Lecture notes: a nanobody on the sheet and helix face of a PqqD family protein

The surface in question was a mixed one. Strand residues and helix residues of the target came together to form a mostly nonpolar patch, and loop residues along its edge offered polar groups. The target was a bacterial PqqD family protein; the family is best known for a small peptide-binding protein in the biosynthesis of the cofactor PQQ. The binder was a nanobody, a single antibody domain that reaches its target mainly through three loops, CDR1, CDR2 and CDR3. Structures and outcomes alike were computed, not measured: complexes were modeled, and binding was predicted by judging the modeled interfaces.

Target sequence: METIDTILDFLRREGRLTELAVSPSGFVFDPRSGQSYTLNPTGVFFLTQLRDGGDAATAASAAAEQFGVSCALTRGAVEGFVRQLKRVLA

Starting binder sequence: QVQLQESGGGLVQAGGSLRLSCAASGYTSSIYETGWYRQAPGKEREFVAAITRGGGTNYADSVKGRFTISRDNAKNTVYLQMNSLKPEDTAVYYCAAEETGSGFFKYWGQGTQVTVSS

Predicted complex (target, then binder):
């Protein structure tokens, strides 16, 4: 099982997070693949945190504060988000 | 597989109200977050509101205070109560659902037209 830190290191090394075009409504365009995606508000928040250089644990804690939910929930959500990013960007 | 069906759209005068429904069928136990988007003629589709299984809500600034998203777990249905409607709210409204906490809306309905006349 690949760790989320390993996935993030890969995505960052490949420049994948910084080259995405993201709209306020959560639309994401990947110029490398030409594909478009729609993120929910939590996904937009995670992408912003991770693009700013934050690690997954920090993003989860920030989301718990931002959305008023438990850290246990946001830790699972950020893991799911990062794995989905690899699936669609790699 | 999850299927989403919107209903409740129609023609309404400015200041009026409408209630949209998004009924989910299929593997609905996997749905974590359900949201509403809208697309007006000549504009990009935009986020309106979303609700999580835990009850957390998010609203676009343009609808905050006028729209309320809610859910009925027994019916696998999410509602969008739209009050104080304006002509600017005229759009096709789409329901979207995320499964497994991925942060991506994967499933989409076909849309329901809302027209607000002045």
């Amino acid at each position: 099982m690949e760790t989320i830190d390993t996935i993030l290191d890969f995505l960052r090394r490949e420049g994948r997070l910084t080259e995405l075009a993201v709209s306020p409504s959560g639309f994401v365009f990947d110029p490398r693949s030409g594909q478009s995606y729609t993120l929910n508000p939590t996904g937009v928040f995670f992408l912003t945190q991770l693009r700013d250089g934050g690690d997954a644990a920090t993003a989860a804690s920030a989301a718990a504060e931002q959305f008023g939910v438990s850290c246990a929930l946001t830790r699972g959500a950020v893991e799911g988000f990062v794995r989905q990013l690899k699936r669609v960007l790699a | 597989q999850v299927q989403l069906q919107e209903s409740g759209g129609g023609l309404v005068q400015a200041g009026g109200s409408l209630r949209l429904s998004c009924a989910a069928s299929g593997y609905t136990s996997s749905i974590y977050e359900t949201g509403w988007y809208r697309q007006a003629p000549g504009k990009e589709r935009e986020f309106v509101a979303a609700i999580t299984r835990g009850g957390g809500t998010n609203y676009a600034d343009s609808v905050k205070g006028r729209f309320t998203i809610s859910r009925d777990n027994a019916k696998n249905t999410v509602y969008l109560q739209m009050n104080s409607l304006k002509p600017e709210d005229t759009a096709v409204y789409y329901c979207a659902a995320e499964e497994t906490g991925s942060g991506f809306f994967k499933y989409w309905g076909q849309g329901t037209q809302v027209t607000v006349s002045s």

Residues were numbered sequentially along each chain, so the binder's numbers do not follow an antibody scheme. In the starting model, the binder's Phe104, in CDR3, sat among the target's Tyr37, Leu39, Phe81, Gln84, Leu85 and Val88. Its neighbor Phe105 lay against the target's Thr38, Leu39 and Asn40 and paired backbone to backbone with Thr38. The binder's Gly103 made a similar backbone pairing with the target's Asn40, which also received hydrogen bonds from two acidic binder side chains, Glu33 in CDR1 and Glu98 in CDR3. Binder framework residues covered the target's Phe27, Ser25 and Pro41.

The first variant carried four CDR3 substitutions: G101N, S102R, F104Y and F105G. Gly101 had only grazed the target's Ala77, Gly80 and Phe81, and Ser102 had rested on the target's Gln84; Phe104 and Phe105 had the aromatic contacts just described. Modeled in complex with the target, this variant was seemingly a much weaker binder, and the starting design remained the current lead. The model did not settle on a trustworthy arrangement, so no new contacts could be read. F105G removed a whole aromatic side chain, which probably hurt, but four changes together cannot be told apart.

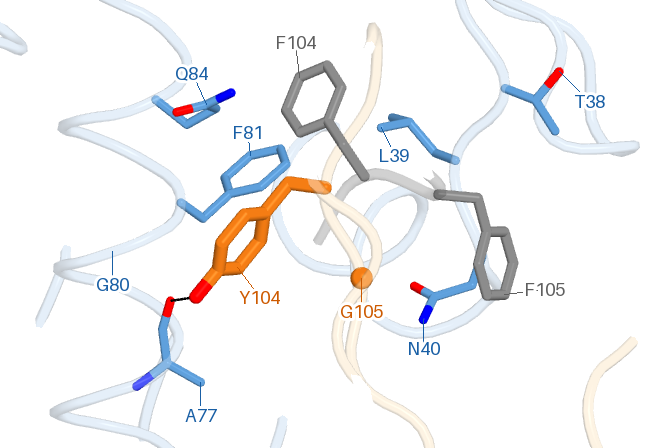
Close-up of F104Y and F105G, with the old side chains in gray, the new ones in orange and the target's Thr38, Leu39, Asn40, Ala77, Gly80, Phe81 and Gln84 in blue. Dashes in these pictures mark polar contacts in a single prediction; the discussion ignores those that don't recur across predictions.

The next variant paired E33Y with F104W. The binder's Glu33 had bonded to the target's Asn40, and Phe104 had filled its nonpolar site. When the pair was modeled, the complex with the target was predicted to be strongly destabilized, and the lead stayed as it was. The binding arrangement was again uncertain. E33Y gave up a negative charge beside Asn40, and tryptophan is larger than phenylalanine; either could have contributed.

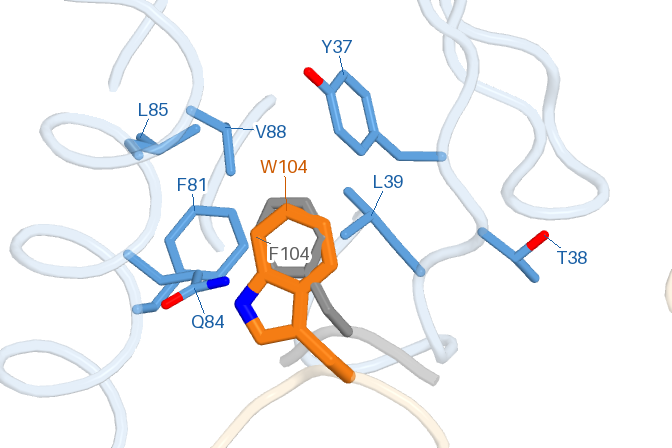
Close-up of F104W beside the target's Tyr37, Thr38, Leu39, Phe81, Gln84, Leu85 and Val88.

S102N was then made alone. The binder's Ser102 had touched the target's Gln84 and nothing else. The predicted binder was likely far looser than the current lead, so the substitution was dropped. With no reliable placement for Asn102, the contacts offered no explanation for so large a loss from so modest a change.

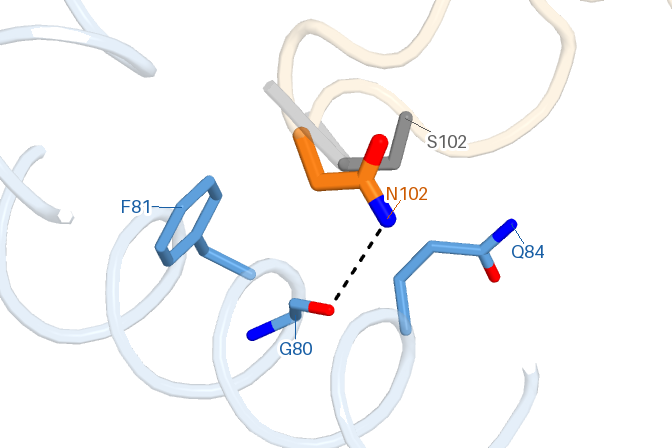
Close-up of S102N near the target's Gly80, Phe81 and Gln84.

Another variant combined N58W in CDR2 with F104H in CDR3. The binder's Asn58 had leaned on the target's Pro41, while Phe104 had held its usual aromatic and aliphatic neighbors. Modeled with the target, this variant was seemingly a much weaker binder, and it was set aside. The modeled pose could not be trusted. Histidine is more polar than phenylalanine, a plausible handicap in a largely nonpolar site, though N58W may have shared the blame.

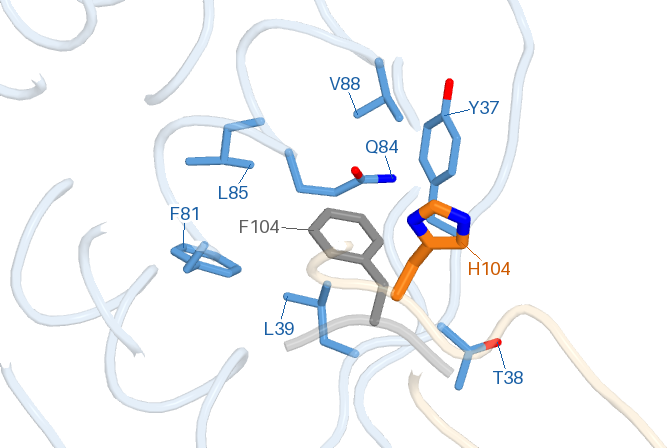
Close-up of F104H, with the variant laid onto the earlier design's pose, near the target's Tyr37, Thr38, Leu39, Phe81, Gln84, Leu85 and Val88.

Four substitutions came next: Y32V, G101L, F104E and F105Y. The binder's Tyr32, in CDR1, had rested on the target's Leu73; Gly101 had only grazed the helix, and Phe104 and Phe105 had their established contacts. When these were modeled, the complex was predicted to be strongly destabilized, and the current lead did not change. No dependable contacts emerged. Putting a negative charge where Phe104 had been was probably costly among nonpolar side chains, but the variant did not isolate it.

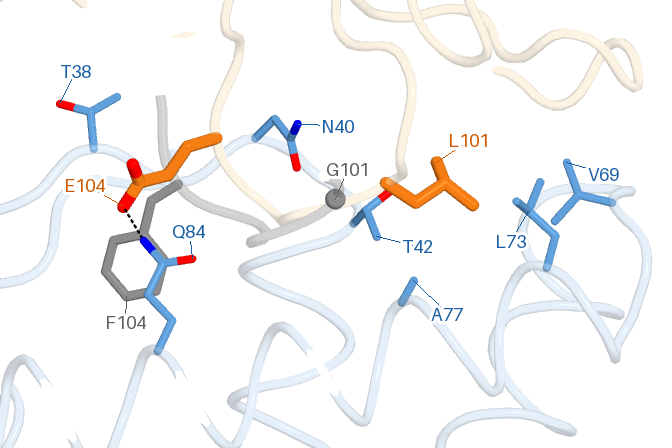
Close-up of G101L and F104E, with the target's Thr38, Asn40, Thr42, Val69, Leu73, Ala77 and Gln84.

The following variant made one change, E33D. The binder's Glu33 had hydrogen-bonded to the target's Asn40 and packed against it. This binder was likely far tighter than the current lead, by prediction, and E33D was carried forward. Asp33 kept both the bond and the packing, while Phe105 lost its contact with the target's Leu39. Aspartate has the same charge on a shorter side chain, and that shorter reach may have suited the spot better; the contact list itself showed no gain.

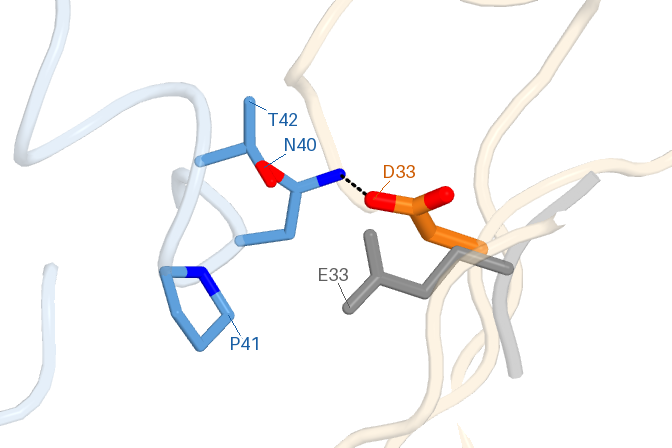
Close-up of E33D beside the target's Asn40, Pro41 and Thr42.

From this new lead, D33N, S102N, F104L and F105L were tried together. The binder's Asp33 had bonded to the target's Asn40, Ser102 had touched Gln84, Phe104 had filled its site, and Phe105 had lain against Thr38, Asn40 and Pro41. Modeled with the target, the variant was seemingly a much weaker binder, and none of the four was kept. Its placement was too uncertain to describe. Two aromatic rings and a negative charge had gone at once, a likely reason for the loss, though not one that could be divided among them.

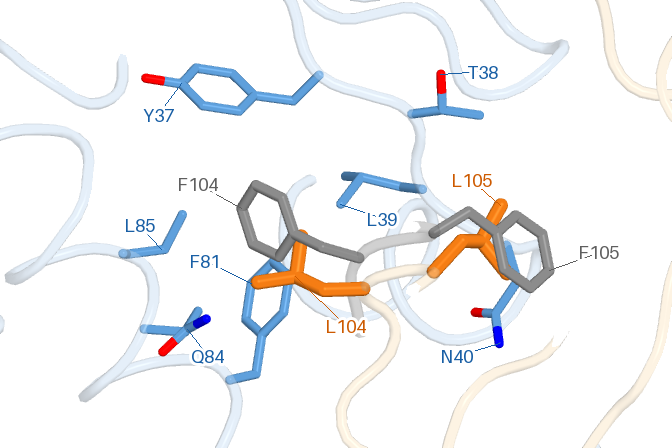
Close-up of F104L and F105L with the target's Tyr37, Thr38, Leu39, Asn40, Phe81, Gln84 and Leu85.

N58E was next, alone. The binder's Asn58 had rested on the target's Pro41. When N58E was modeled, the complex was predicted to be strongly destabilized, so asparagine stayed in the lead. Yet Glu58 still touched Pro41 and added a contact with the target's Phe67. The contacts therefore did not account for the result.

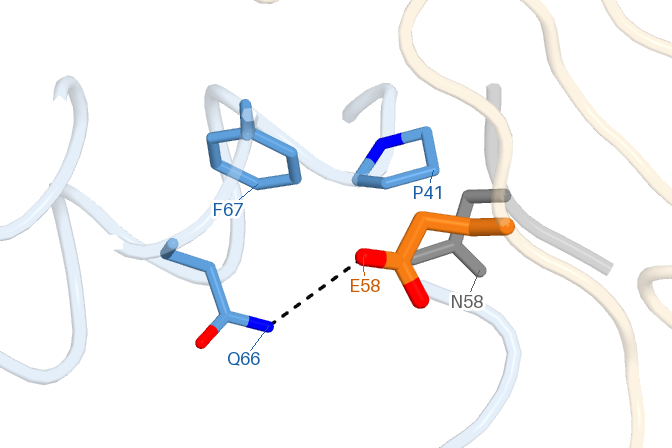
Close-up of N58E near the target's Pro41, Gln66 and Phe67.

F104S tested the central aromatic position by itself. The binder's Phe104 had touched the target's Tyr37, Leu39, Phe81, Gln84, Leu85 and Val88. The variant was likely a far looser binder than the current lead, according to the prediction, and phenylalanine was retained. No clear pose survived. Serine is small and polar, so it probably could not replace the nonpolar surface that the ring had supplied.

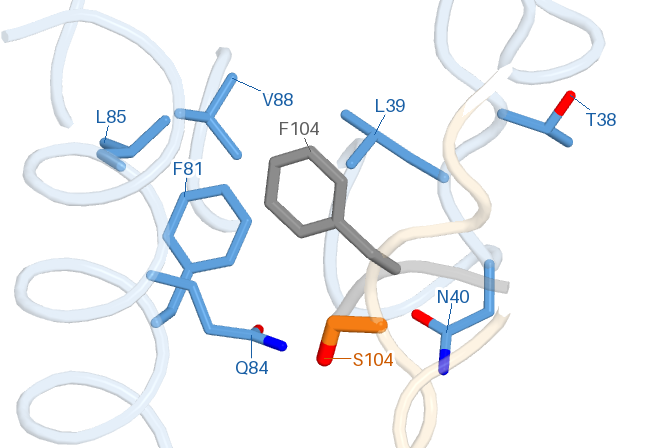
Close-up of F104S with the target's Thr38, Leu39, Asn40, Phe81, Gln84, Leu85 and Val88.

G56R in CDR2 and S102N in CDR3 were then combined. The binder's Gly56 had only brushed the target's Phe67, and Ser102 had touched Gln84. Modeled in complex with the target, this variant was seemingly a stronger binder, and both substitutions entered the lead. Arg56 hydrogen-bonded to the target's Thr42 and packed against Phe67, while Asn102 bonded to Gln84 and packed there too. Phe105 regained Leu39, and Phe104 lost Leu85. The added polar contacts were a reasonable explanation, but the two substitutions could not be credited separately.

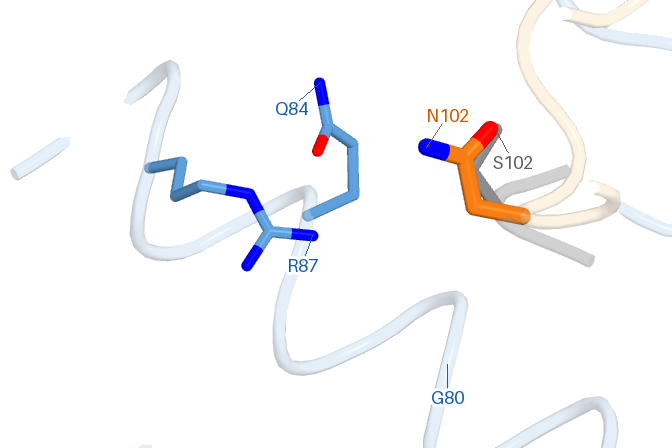
Close-up of S102N beside the target's Gly80, Gln84 and Arg87.

N58E was tried again on this altered background. The binder's Asn58 was still resting on the target's Pro41. When the substitution was modeled, the complex was predicted to be destabilized, though less severely than before, and it was not kept. Glu58 again touched both Pro41 and Phe67, so the contacts once more left the result unexplained.

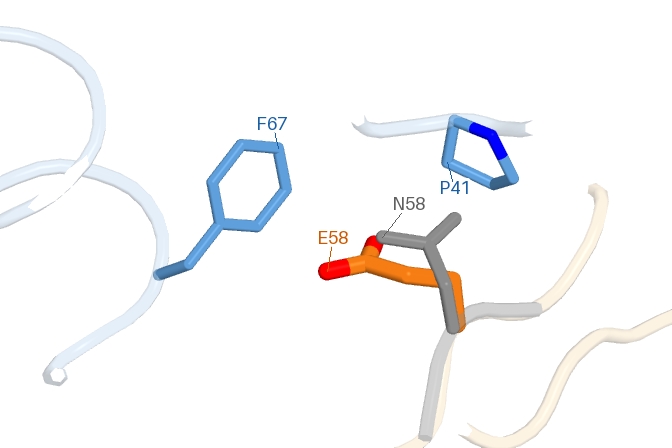
Close-up of N58E, modeled on the newer background, with the target's Pro41 and Phe67.

G101N followed as a single substitution. In the current lead, the binder's Gly101 had no steady contact with the target. The new binder was likely tighter than that lead, in the model's estimate, and Asn101 was carried forward. It only skimmed the target's Ala77 and Gly80. Asparagine offered a larger, polar side chain at the edge of the helix, but so light a contact explained the gain only weakly.

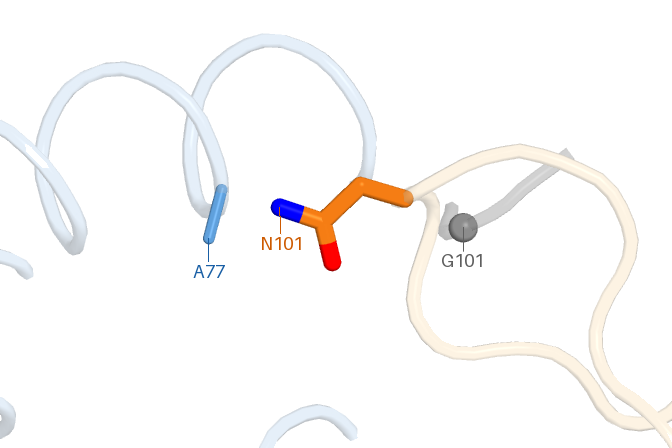
Close-up of G101N near the target's Ala77.

The next variant joined T34V, N58E, T100G and K106T. Of the binder residues replaced, only Asn58 had touched the target, at Pro41; Thr34, Thr100 and Lys106 had no steady contact. Modeled with the target, this variant was seemingly a stronger binder, and all four substitutions were adopted. Glu58 touched Pro41 and Phe67, just as it had before, and the other three new residues still made no steady contact. The gain may have depended on the combination or on effects within the binder, but the contacts did not settle the matter.

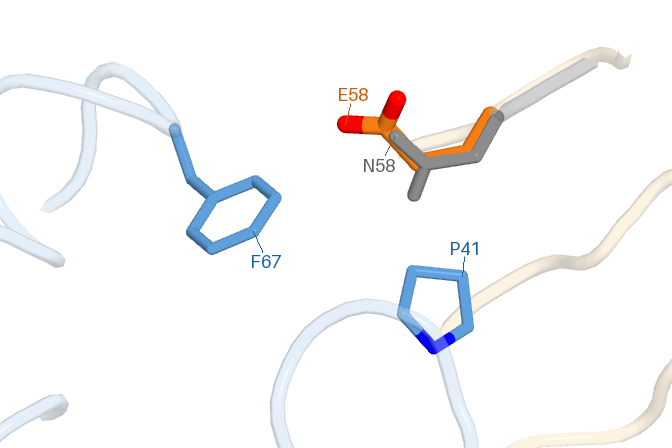
Close-up of N58E, modeled together with T34V, T100G and K106T, with the target's Pro41 and Phe67.

R56I and G103P came as a pair. The binder's Arg56 had packed against the target's Phe67, and Gly103 had paired backbone to backbone with Asn40. When both were modeled, the complex was predicted to be strongly destabilized, and the lead was unchanged. The binder took up a different pose: Ile56 had no steady contact, while the backbone of Pro103 still bonded to Asn40. Proline is far more rigid than glycine, which may have disturbed the loop, although R56I could also have contributed.

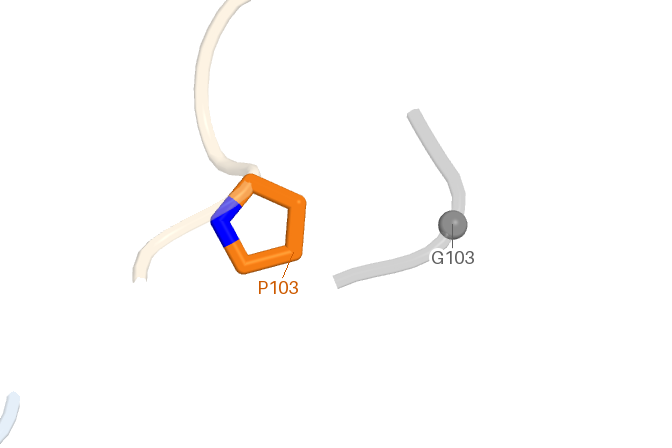
Close-up of G103P, with the old binder laid onto the new pose and no target residue near enough to be drawn.

R56F was then tested alone. The binder's Arg56 had packed against the target's Phe67. The variant was likely a looser binder than the current lead, as predicted, so arginine remained. Phe56 still packed against Phe67. Keeping that contact was evidently not enough in the model, and the loss of arginine's positive charge was a possible reason.

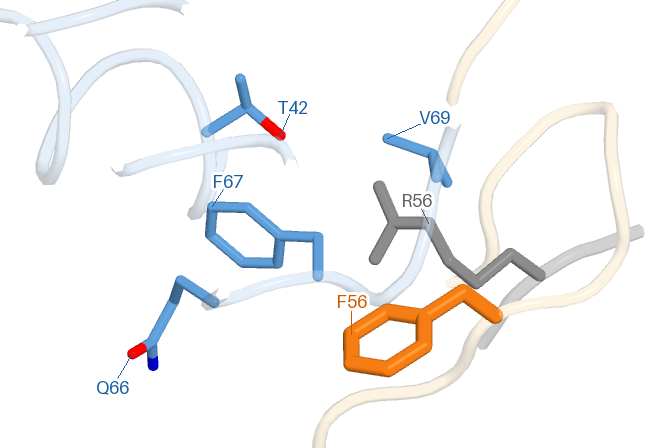
Close-up of R56F with the target's Thr42, Gln66, Phe67 and Val69.

N102Q lengthened a side chain in CDR3. The binder's Asn102 had packed against the target's Gln84. Modeled in complex with the target, the variant was seemingly a weaker binder, and Asn102 was kept. Gln102 still packed against Gln84, and Phe105 regained its contact with Leu39. Glutamine keeps the same amide on a longer side chain, so the extra length may have fitted less well, though the contacts did not show why.

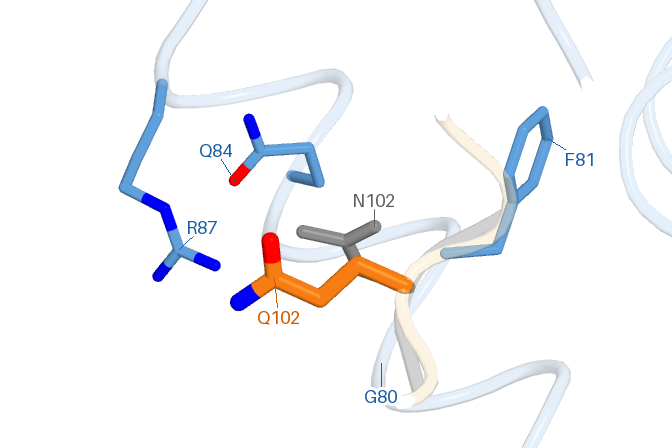
Close-up of N102Q beside the target's Gly80, Phe81, Gln84 and Arg87.

The best design overall was therefore the lead that had taken in T34V, N58E, T100G and K106T, on top of E33D, G56R, S102N and G101N. It was predicted to bind far better than the starting design.

Best design sequence: QVQLQESGGGLVQAGGSLRLSCAASGYTSSIYDVGWYRQAPGKEREFVAAITRGGRTEYADSVKGRFTISRDNAKNTVYLQMNSLKPEDTAVYYCAAEEGNNGFFTYWGQGTQVTVSS

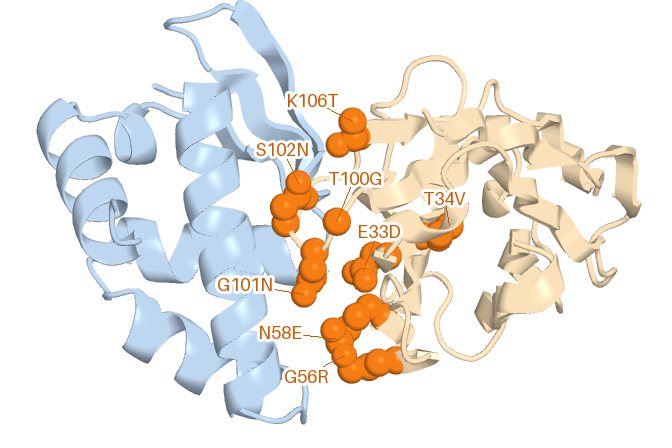
The whole complex of the best design, with the target in pale blue, the binder in pale orange and the side chains that differ from the start shown as orange spheres.

What, then, did this target want from a binder? Above all, the predictions favored phenylalanine at binder position 104, set among the target's Tyr37, Leu39, Phe81, Gln84, Leu85 and Val88. Every replacement tried there came with a large predicted loss, although only serine was tested alone. Phenylalanine was also the safer choice at 105, where it covered Thr38 and Asn40, but its replacements always came alongside changes at 104. At position 33, a short acidic side chain facing the target's Asn40 was favored: aspartate surpassed glutamate in a direct comparison, while tyrosine and asparagine failed only in company.

Around the edge, the predictions favored arginine over phenylalanine at 56, against the target's Phe67, and asparagine over glutamine at 102, near Gln84. Asparagine at 102 had failed alone on the starting design, so its value seemed to depend on its surroundings. The same caution applied to glutamate at 58, which lost twice alone and was accepted only with three other changes. Asparagine at 101 helped when tested singly on a later lead. Glycine at 103 looked worth keeping for its backbone pairing with Asn40, though proline was tried only with R56I. The framework contacts from the binder's Tyr37, Arg45, Phe47 and Trp108 were never varied, so the predictions could only suggest leaving them in place. What they advised against most clearly was a small, polar residue at the center of the nonpolar patch, and judging a substitution by its contacts alone.